# A minibinder against outer arm dynein light chain 1, change by change

Our target was outer arm dynein light chain 1 from Trifolieae, or possibly one domain of it: MSNIIGDLREKAKVRVTGTVTGGTDGSSRVQWYKSYLSTLDENNLAALSTSTAVAKAFRIPPGAIGCYIVAKFTPMSPDGRSGEPTFVISDRTIECREG

Our starting binder was 69 residues long: SPSKKEKKIAIIIADFIIDTANKIYKKLLKELRKRLGGKKAKRAVRILKKIYLKFRRTVIRALRKFLQQ

A model of the two together, with the target as the first chain:
Amino acid sequence: MSNIIGDLREKAKVRVTGTVTGGTDGSSRVQWYKSYLSTLDENNLAALSTSTAVAKAFRIPPGAIGCYIVAKFTPMSPDGRSGEPTFVISDRTIECREG
Amino acid sequence: SPSKKEKKIAIIIADFIIDTANKIYKKLLKELRKRLGGKKAKRAVRILKKIYLKFRRTVIRALRKFLQQ
Repeated sequence: MSNIIGDLREKAKVRVTGTVTGGTDGSSRVQWYKSYLSTLDENNLAALSTSTAVAKAFRIPPGAIGCYIVAKFTPMSPDGRSGEPTFVISDRTIECREG
Repeated sequence: SPSKKEKKIAIIIADFIIDTANKIYKKLLKELRKRLGGKKAKRAVRILKKIYLKFRRTVIRALRKFLQQ
């Protein structure tokens, strides 16, 4: 089960963790999105990042404040074969960083 | 109730509004810091940030109501 870990606040770094079937963590990809709704619907997502390695932390941009963030995890084998992507949504909206 | 296509359009519009407002906000922050010194700049920046975040929250709440009707 994949999870988003990190501080759900603008400019904080987050990443995806969890057990992955069908690939290695070093080869697998993640892409980050925002959702204006608490429900996960692929049709309601707006991209925040390009596809990156799973190990690379994602810095939450100010554009995500007030939104849920979503990670699209795509398992990849070292030979470039991909598995079915999975999505995980944050359990609360992104907060602004207080001064 | 809005169709799937109408929901996608509303999200695009709201995202554009919020993105544009963020760009304007950042330009205004630069101008306030440049034109004002010290404590006056800090106070003006705090007020501007408050206004911007309230506007942003209002747009997001309106979008959510539209999507959920």

Let's look at the site. Two binder helices lay against a patch made largely of target loops. The first reached the target's strand residue K34 and loop residues Y36, N43 and N44. The second ran past the target's R97, C96, G63, I65 and G66 to Y36 and L37.

All the structures and effects on binding you will hear about came from computer prediction, not from laboratory measurement. Each mutant was made from the best design so far, the parent sequence, and compared with it.

## I60V

I60V was predicted to diminish binding. In the binder's second helix, I60 had packed against the target's Y36 and G66. Valine, one carbon shorter, kept the tyrosine but lost the glycine, apparently falling short of that stretch of backbone. We kept isoleucine.

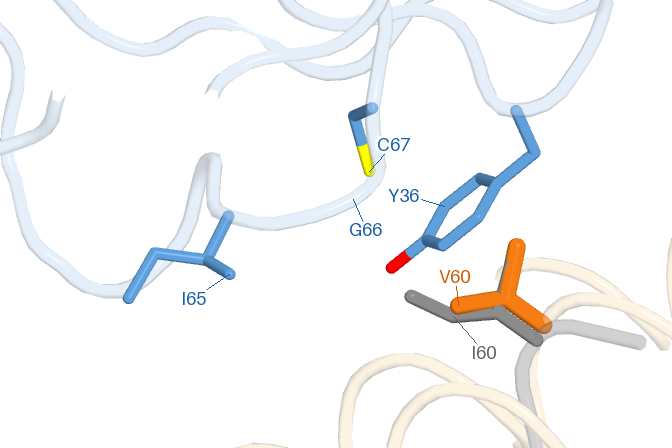
I60V near the target's Y36, I65, G66 and C67, with the old side chain gray, the new one orange and target residues blue. In every panel, a dashed line is a polar contact in that particular model; the discussion ignores those that don't recur across predictions.

## R56Y

With R56Y, the modelled interface deteriorated. The binder's R56, also in the second helix, had packed against the target's G63 and I65 and hydrogen-bonded to their backbone, despite lying near the positive target residue K34. The mutant had no reliable docked position, so we can only suspect that a large, rigid ring fitted poorly. Arginine stayed.

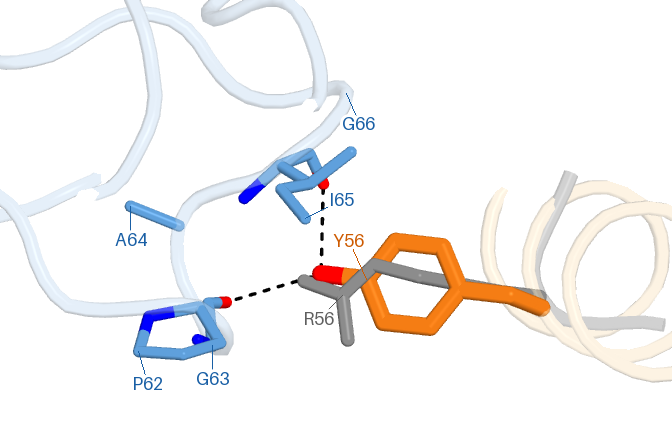
R56Y alongside target residues P62 through G66.

## D15A+L29K

D15A+L29K was predicted to bind worse and was dropped. Both changes lay in the first helix, where D15 had formed a salt bridge with the target's K34 and a hydrogen bond with its Y36, while L29 had no lasting target contact. The mutant could not be placed with confidence. Alanine's side chain can make neither bond, a plausible cost, but L29K may have contributed too.

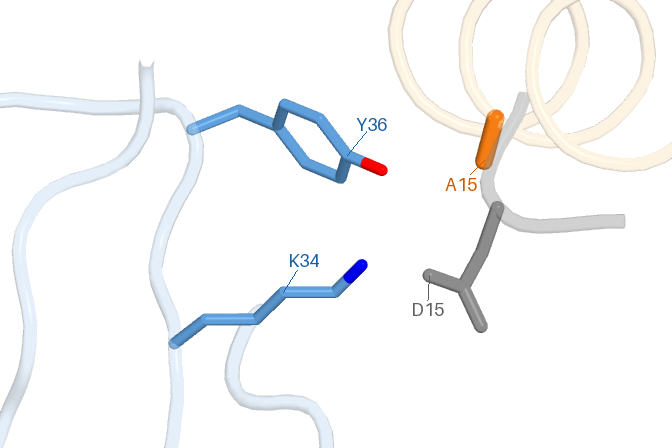
D15A with the target's K34 and Y36.

## K4R

K4R was predicted to be harmless. Near the start of the first helix, lysine had only grazed the target's N43, and arginine found no steady partner. With little at stake and nothing gained, the parent sequence stood.

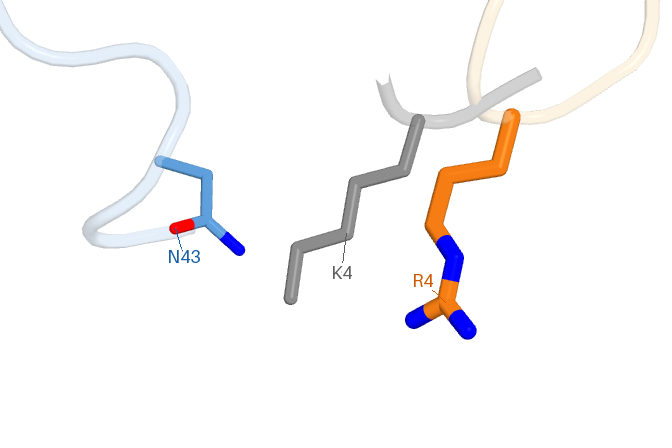
K4R and the target's N43.

## L53M

Predicted affinity held about level with L53M. The leucine, in the second helix, had rested against the target's I65 and C96, whereas the more flexible methionine merely brushed them. This hydrophobic contact seemed to tolerate some loosening, but we stayed with leucine.

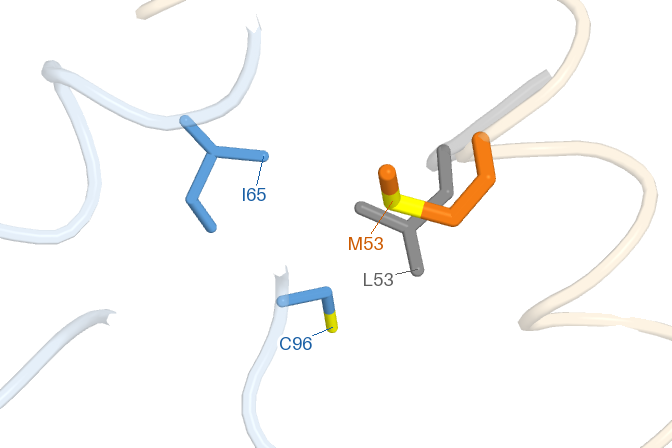
L53M beside the target's I65 and C96.

## D15V+E31L

D15V+E31L was predicted to diminish binding severely. Valine removed the carboxylate that had bonded to the target's K34 and Y36, while E31, farther along the first helix, had no regular target contact to lose. No trustworthy pose emerged. Losing the polar group at 15 was the likelier cause, though the changes were not separated, and neither was kept.

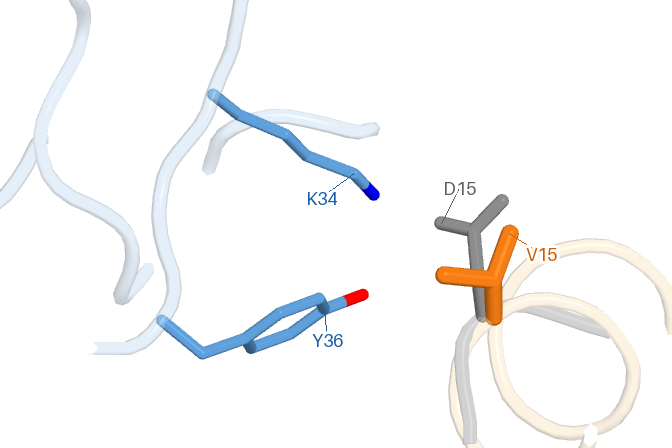
D15V laid onto the earlier design's pose, with the target's K34 and Y36.

## E6D

E6D left predicted binding essentially unchanged. It shortened an acidic side chain early in the first helix, where neither version engaged the target steadily. We carried on with glutamate.

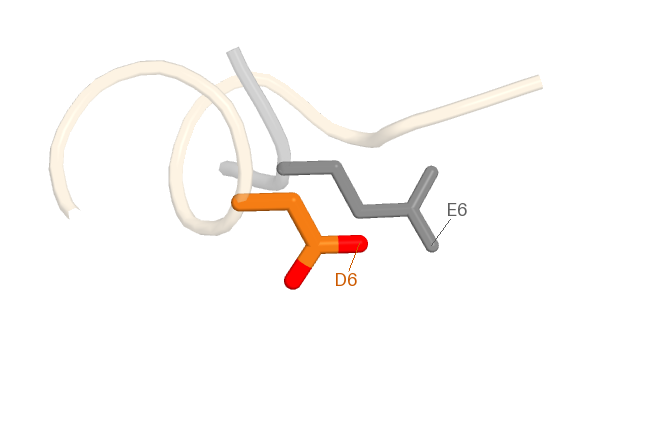
E6D, with no target residue close enough to be drawn.

## I60F

I60F was predicted to be harmful. Isoleucine had fitted against the target's Y36 and G66, but with phenylalanine the binder had no dependable placement. Remember that valine had also fared worse here. Together they suggested a space suited to isoleucine's size and shape, so it remained.

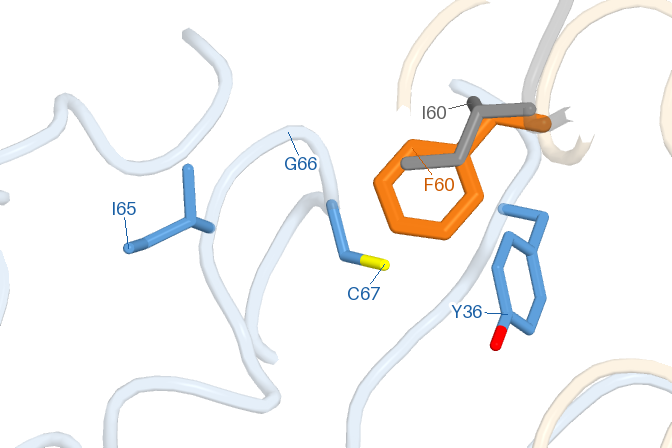
I60F near the target's Y36, I65, G66 and C67.

## L63V

With L63V, the modelled interface improved. This second-helix position packed against the target's Y36 both before and after, so look at what happened elsewhere. The binder's A14 now touched Y36 as well, and its R56 no longer sat close to the like charge of the target's K34. Perhaps the smaller side chain let the helices settle more comfortably around the tyrosine. This mutant became the parent sequence.

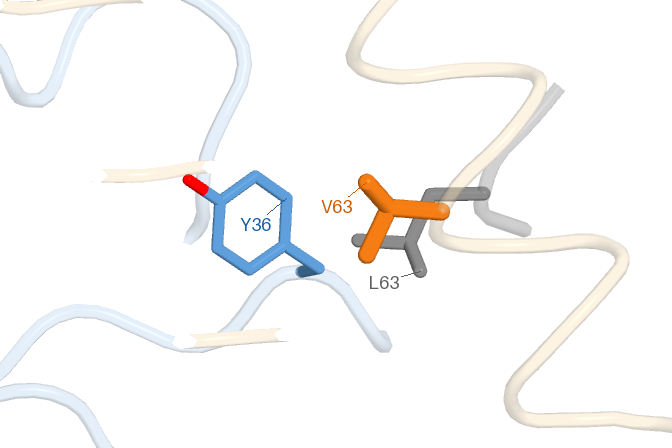
L63V next to the target's Y36.

## V63W

V63W was predicted to bind worse. Valine had leaned on the target's Y36, yet the much larger tryptophan made no consistent contact with the target. Since shrinking leucine had helped, we can infer that this spot suited a compact side chain. Valine was retained.

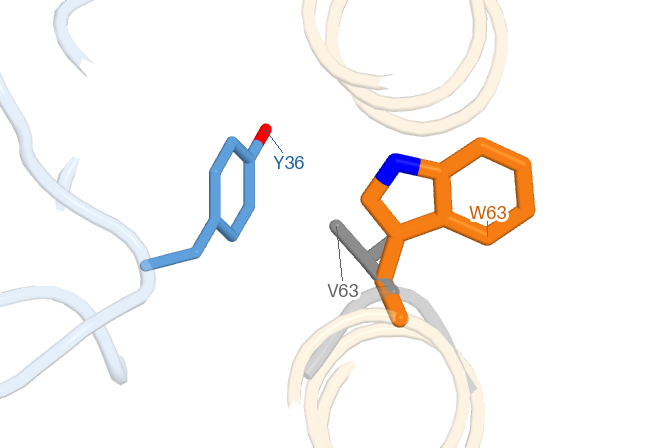
V63W next to the target's Y36.

## K49R

K49R made little difference to predicted affinity. In this parent sequence, the second helix's K49 only skimmed the target's C96 through G99. Arginine hydrogen-bonded to the backbone of target R97, but that brought no clear advantage, and the change was not adopted.

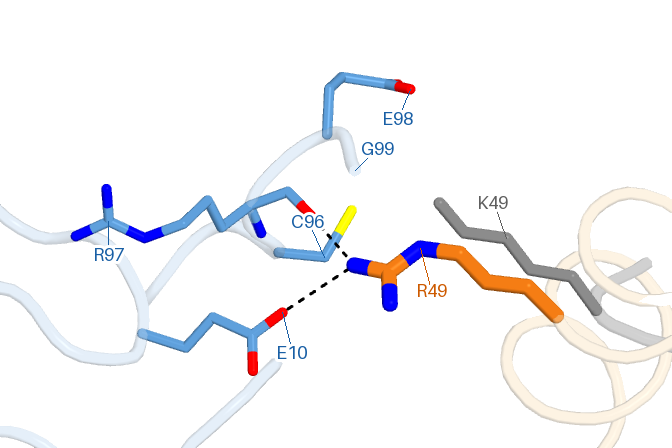
K49R with the target's E10 and C96 through G99.

## I18M+R56D

I18M+R56D was predicted to bind about as well as the parent sequence. In the first helix, methionine gave up I18's packing on the target's Y36. In the second, aspartate lost R56's hydrogen bonds to the backbone of target P62, G63 and I65, and only grazed I65 and G66.

Meanwhile, the binder's L53 gained packing on the target's I65, and its I60 on C67. Those gains may have offset the losses, but the contacts do not fully explain the tie. Neither change went forward.

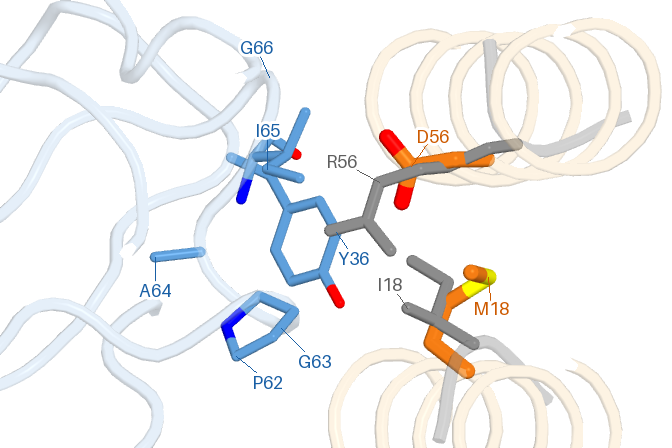
I18M+R56D with the target's Y36 and P62 through G66.

## K50R

K50R was predicted to be neutral. One positive side chain replaced another at a second-helix position where neither held a contact with the target, and the parent sequence was left alone.

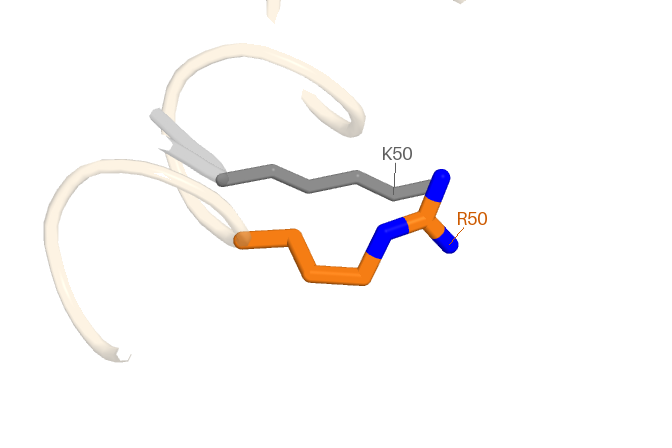
K50R, with no target residue within drawing range.

## D15T

D15T was predicted to boost binding greatly. In this parent sequence, the binder's D15 had its salt bridge to the target's K34 but no steady hydrogen bond to Y36. Threonine traded the salt bridge for packing against K34, and it hydrogen-bonded to the target's Y36 through both side chain and backbone.

Why might that suit the site? Threonine carries a methyl group that can rest on lysine's hydrocarbon stem and a hydroxyl that can bond to tyrosine, and it is less costly to bury than a charge. D15T joined L63V in the new parent sequence.

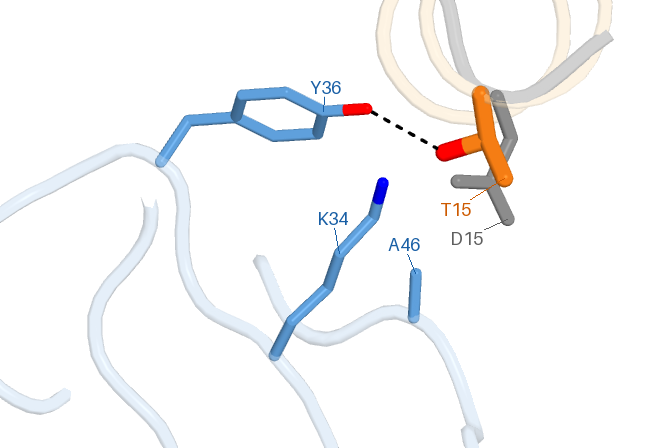
D15T among the target's K34, Y36 and A46.

## R64P

Predicted affinity decreased with R64P. Late in the second helix, R64 had hydrogen-bonded to the backbone of the target's Y36 and G66 and packed on Y36 and L37. Proline kept the packing but lost the bonds, and it may also have strained the helix. The binder's I60 gained contact with target C67, and L67 with N44, while L53 lost C96. We kept arginine.

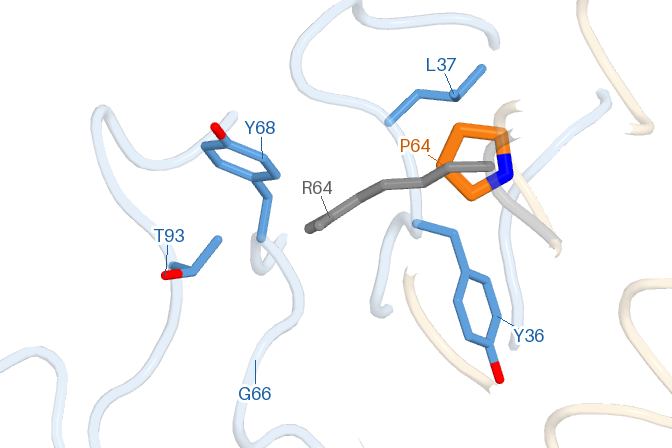
R64P with the target's Y36, L37, G66, Y68 and T93.

## I11P

With I11P, the modelled interface deteriorated sharply, although proline packed against the target's Y36 and N44 just as isoleucine had. Elsewhere, the binder's K8 replaced K4 against target N43, R64 lost its packing on Y36, and R56 again approached the positive K34 of the target.

Those shifts hardly explain so large a drop. Proline lacks the amide hydrogen that a helix relies on, so distortion of the first helix was a reasonable suspect. The mutant was discarded.

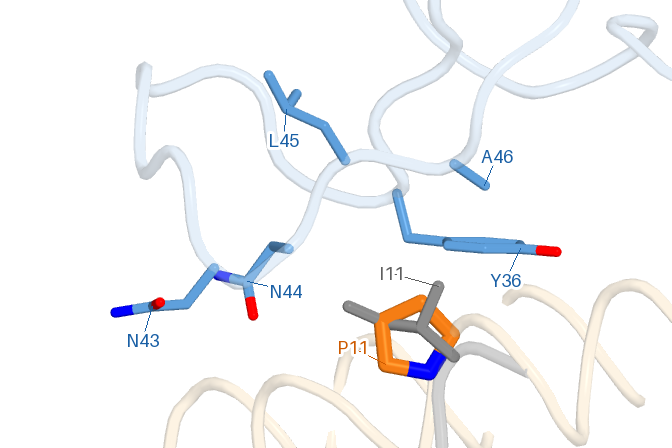
I11P with the target's Y36 and N43 through A46.

## K49R+R56H

K49R+R56H was predicted to be helpful. Where the binder's K49 had made only glancing contact, arginine formed a salt bridge with the target's E10, hydrogen-bonded to the R97 backbone and packed against G99. Histidine at 56 kept the packing and backbone hydrogen bond at target I65, gave up the bonds to P62 and G63, and packed on G63. In the first helix, I18 gained contact with target G63, and N22 with P62.

Histidine, smaller than tyrosine and mostly uncharged, may have let that helix draw closer. But it was never tried alone, and K49R had been neutral in an earlier parent sequence, so the credit belonged to the pair. Both were carried forward.

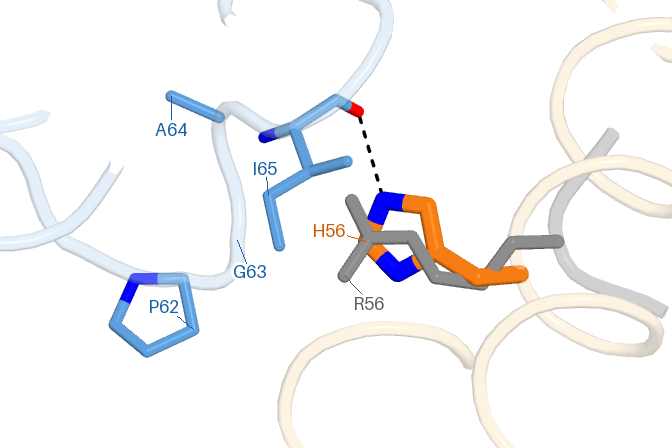
R56H alongside the target's P62, G63, A64 and I65.

## T15V+R49K

T15V+R49K was predicted to bind far worse. Valine has nearly threonine's shape but no hydroxyl, and it lost the hydrogen bonds to the target's Y36, only brushing K34, Y36 and A46. Lysine at 49 kept the bond to the target's R97 backbone but lost E10 and G99. The binder's I18 also slipped off Y36, while L67 gained contact with it. Either change could have contributed, and both were rejected.

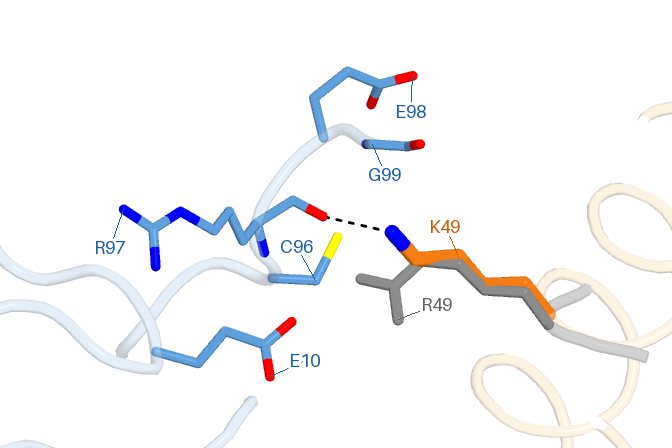
R49K with the target's E10 and C96 through G99.

## T15L

Predicted affinity decreased steeply with T15L. Threonine had packed on the target's K34 and hydrogen-bonded to Y36, whereas the leucine mutant yielded no convincing pose. Here position 15 changed alone. Together with the alanine and valine mutants, this suggested that a purely hydrophobic side chain could not replace a small polar one. Threonine stayed.

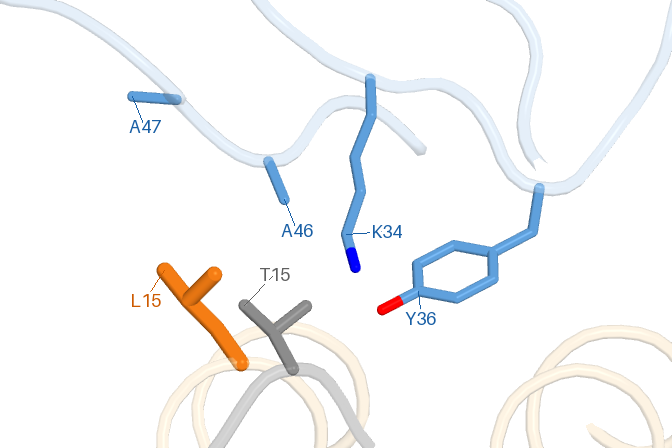
T15L among the target's K34, Y36, A46 and A47.

## The resulting design

The best design overall carried D15T+K49R+R56H+L63V: SPSKKEKKIAIIIATFIIDTANKIYKKLLKELRKRLGGKKAKRAVRILRKIYLKFHRTVIRAVRKFLQQ

It was predicted to bind far better than the starting binder, and its interface was modelled with confidence.

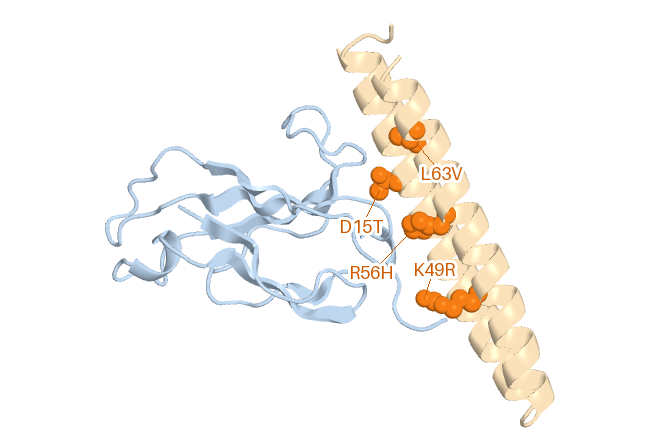
The whole final complex, with the target pale blue, the binder pale orange and the side chains that differ from the start as orange spheres.

## What this target wants

So what should you take away? The predictions favored a binder built around the target's Y36, surrounded by I11, A14, T15 and I18 from one helix and I60, V63 and R64 from the other. They favored threonine at 15, small and able both to pack and to hydrogen-bond, along with isoleucine at 60, compact valine at 63, and arginine at 64 to reach the target's backbone.

Farther along the site, they favored arginine at binder position 49, facing the target's E10 and R97, paired with histidine at 56 against the target's G63 and I65. Binder position 53, near the target's C96, accepted leucine or methionine, and conservative changes at 4, 6 and 50 mattered little.

The predictions argued against purely hydrophobic side chains at binder position 15, shortening isoleucine 60, tyrosine at 56, large aromatic rings at 60 or 63, and proline within the helices at 11 or 64.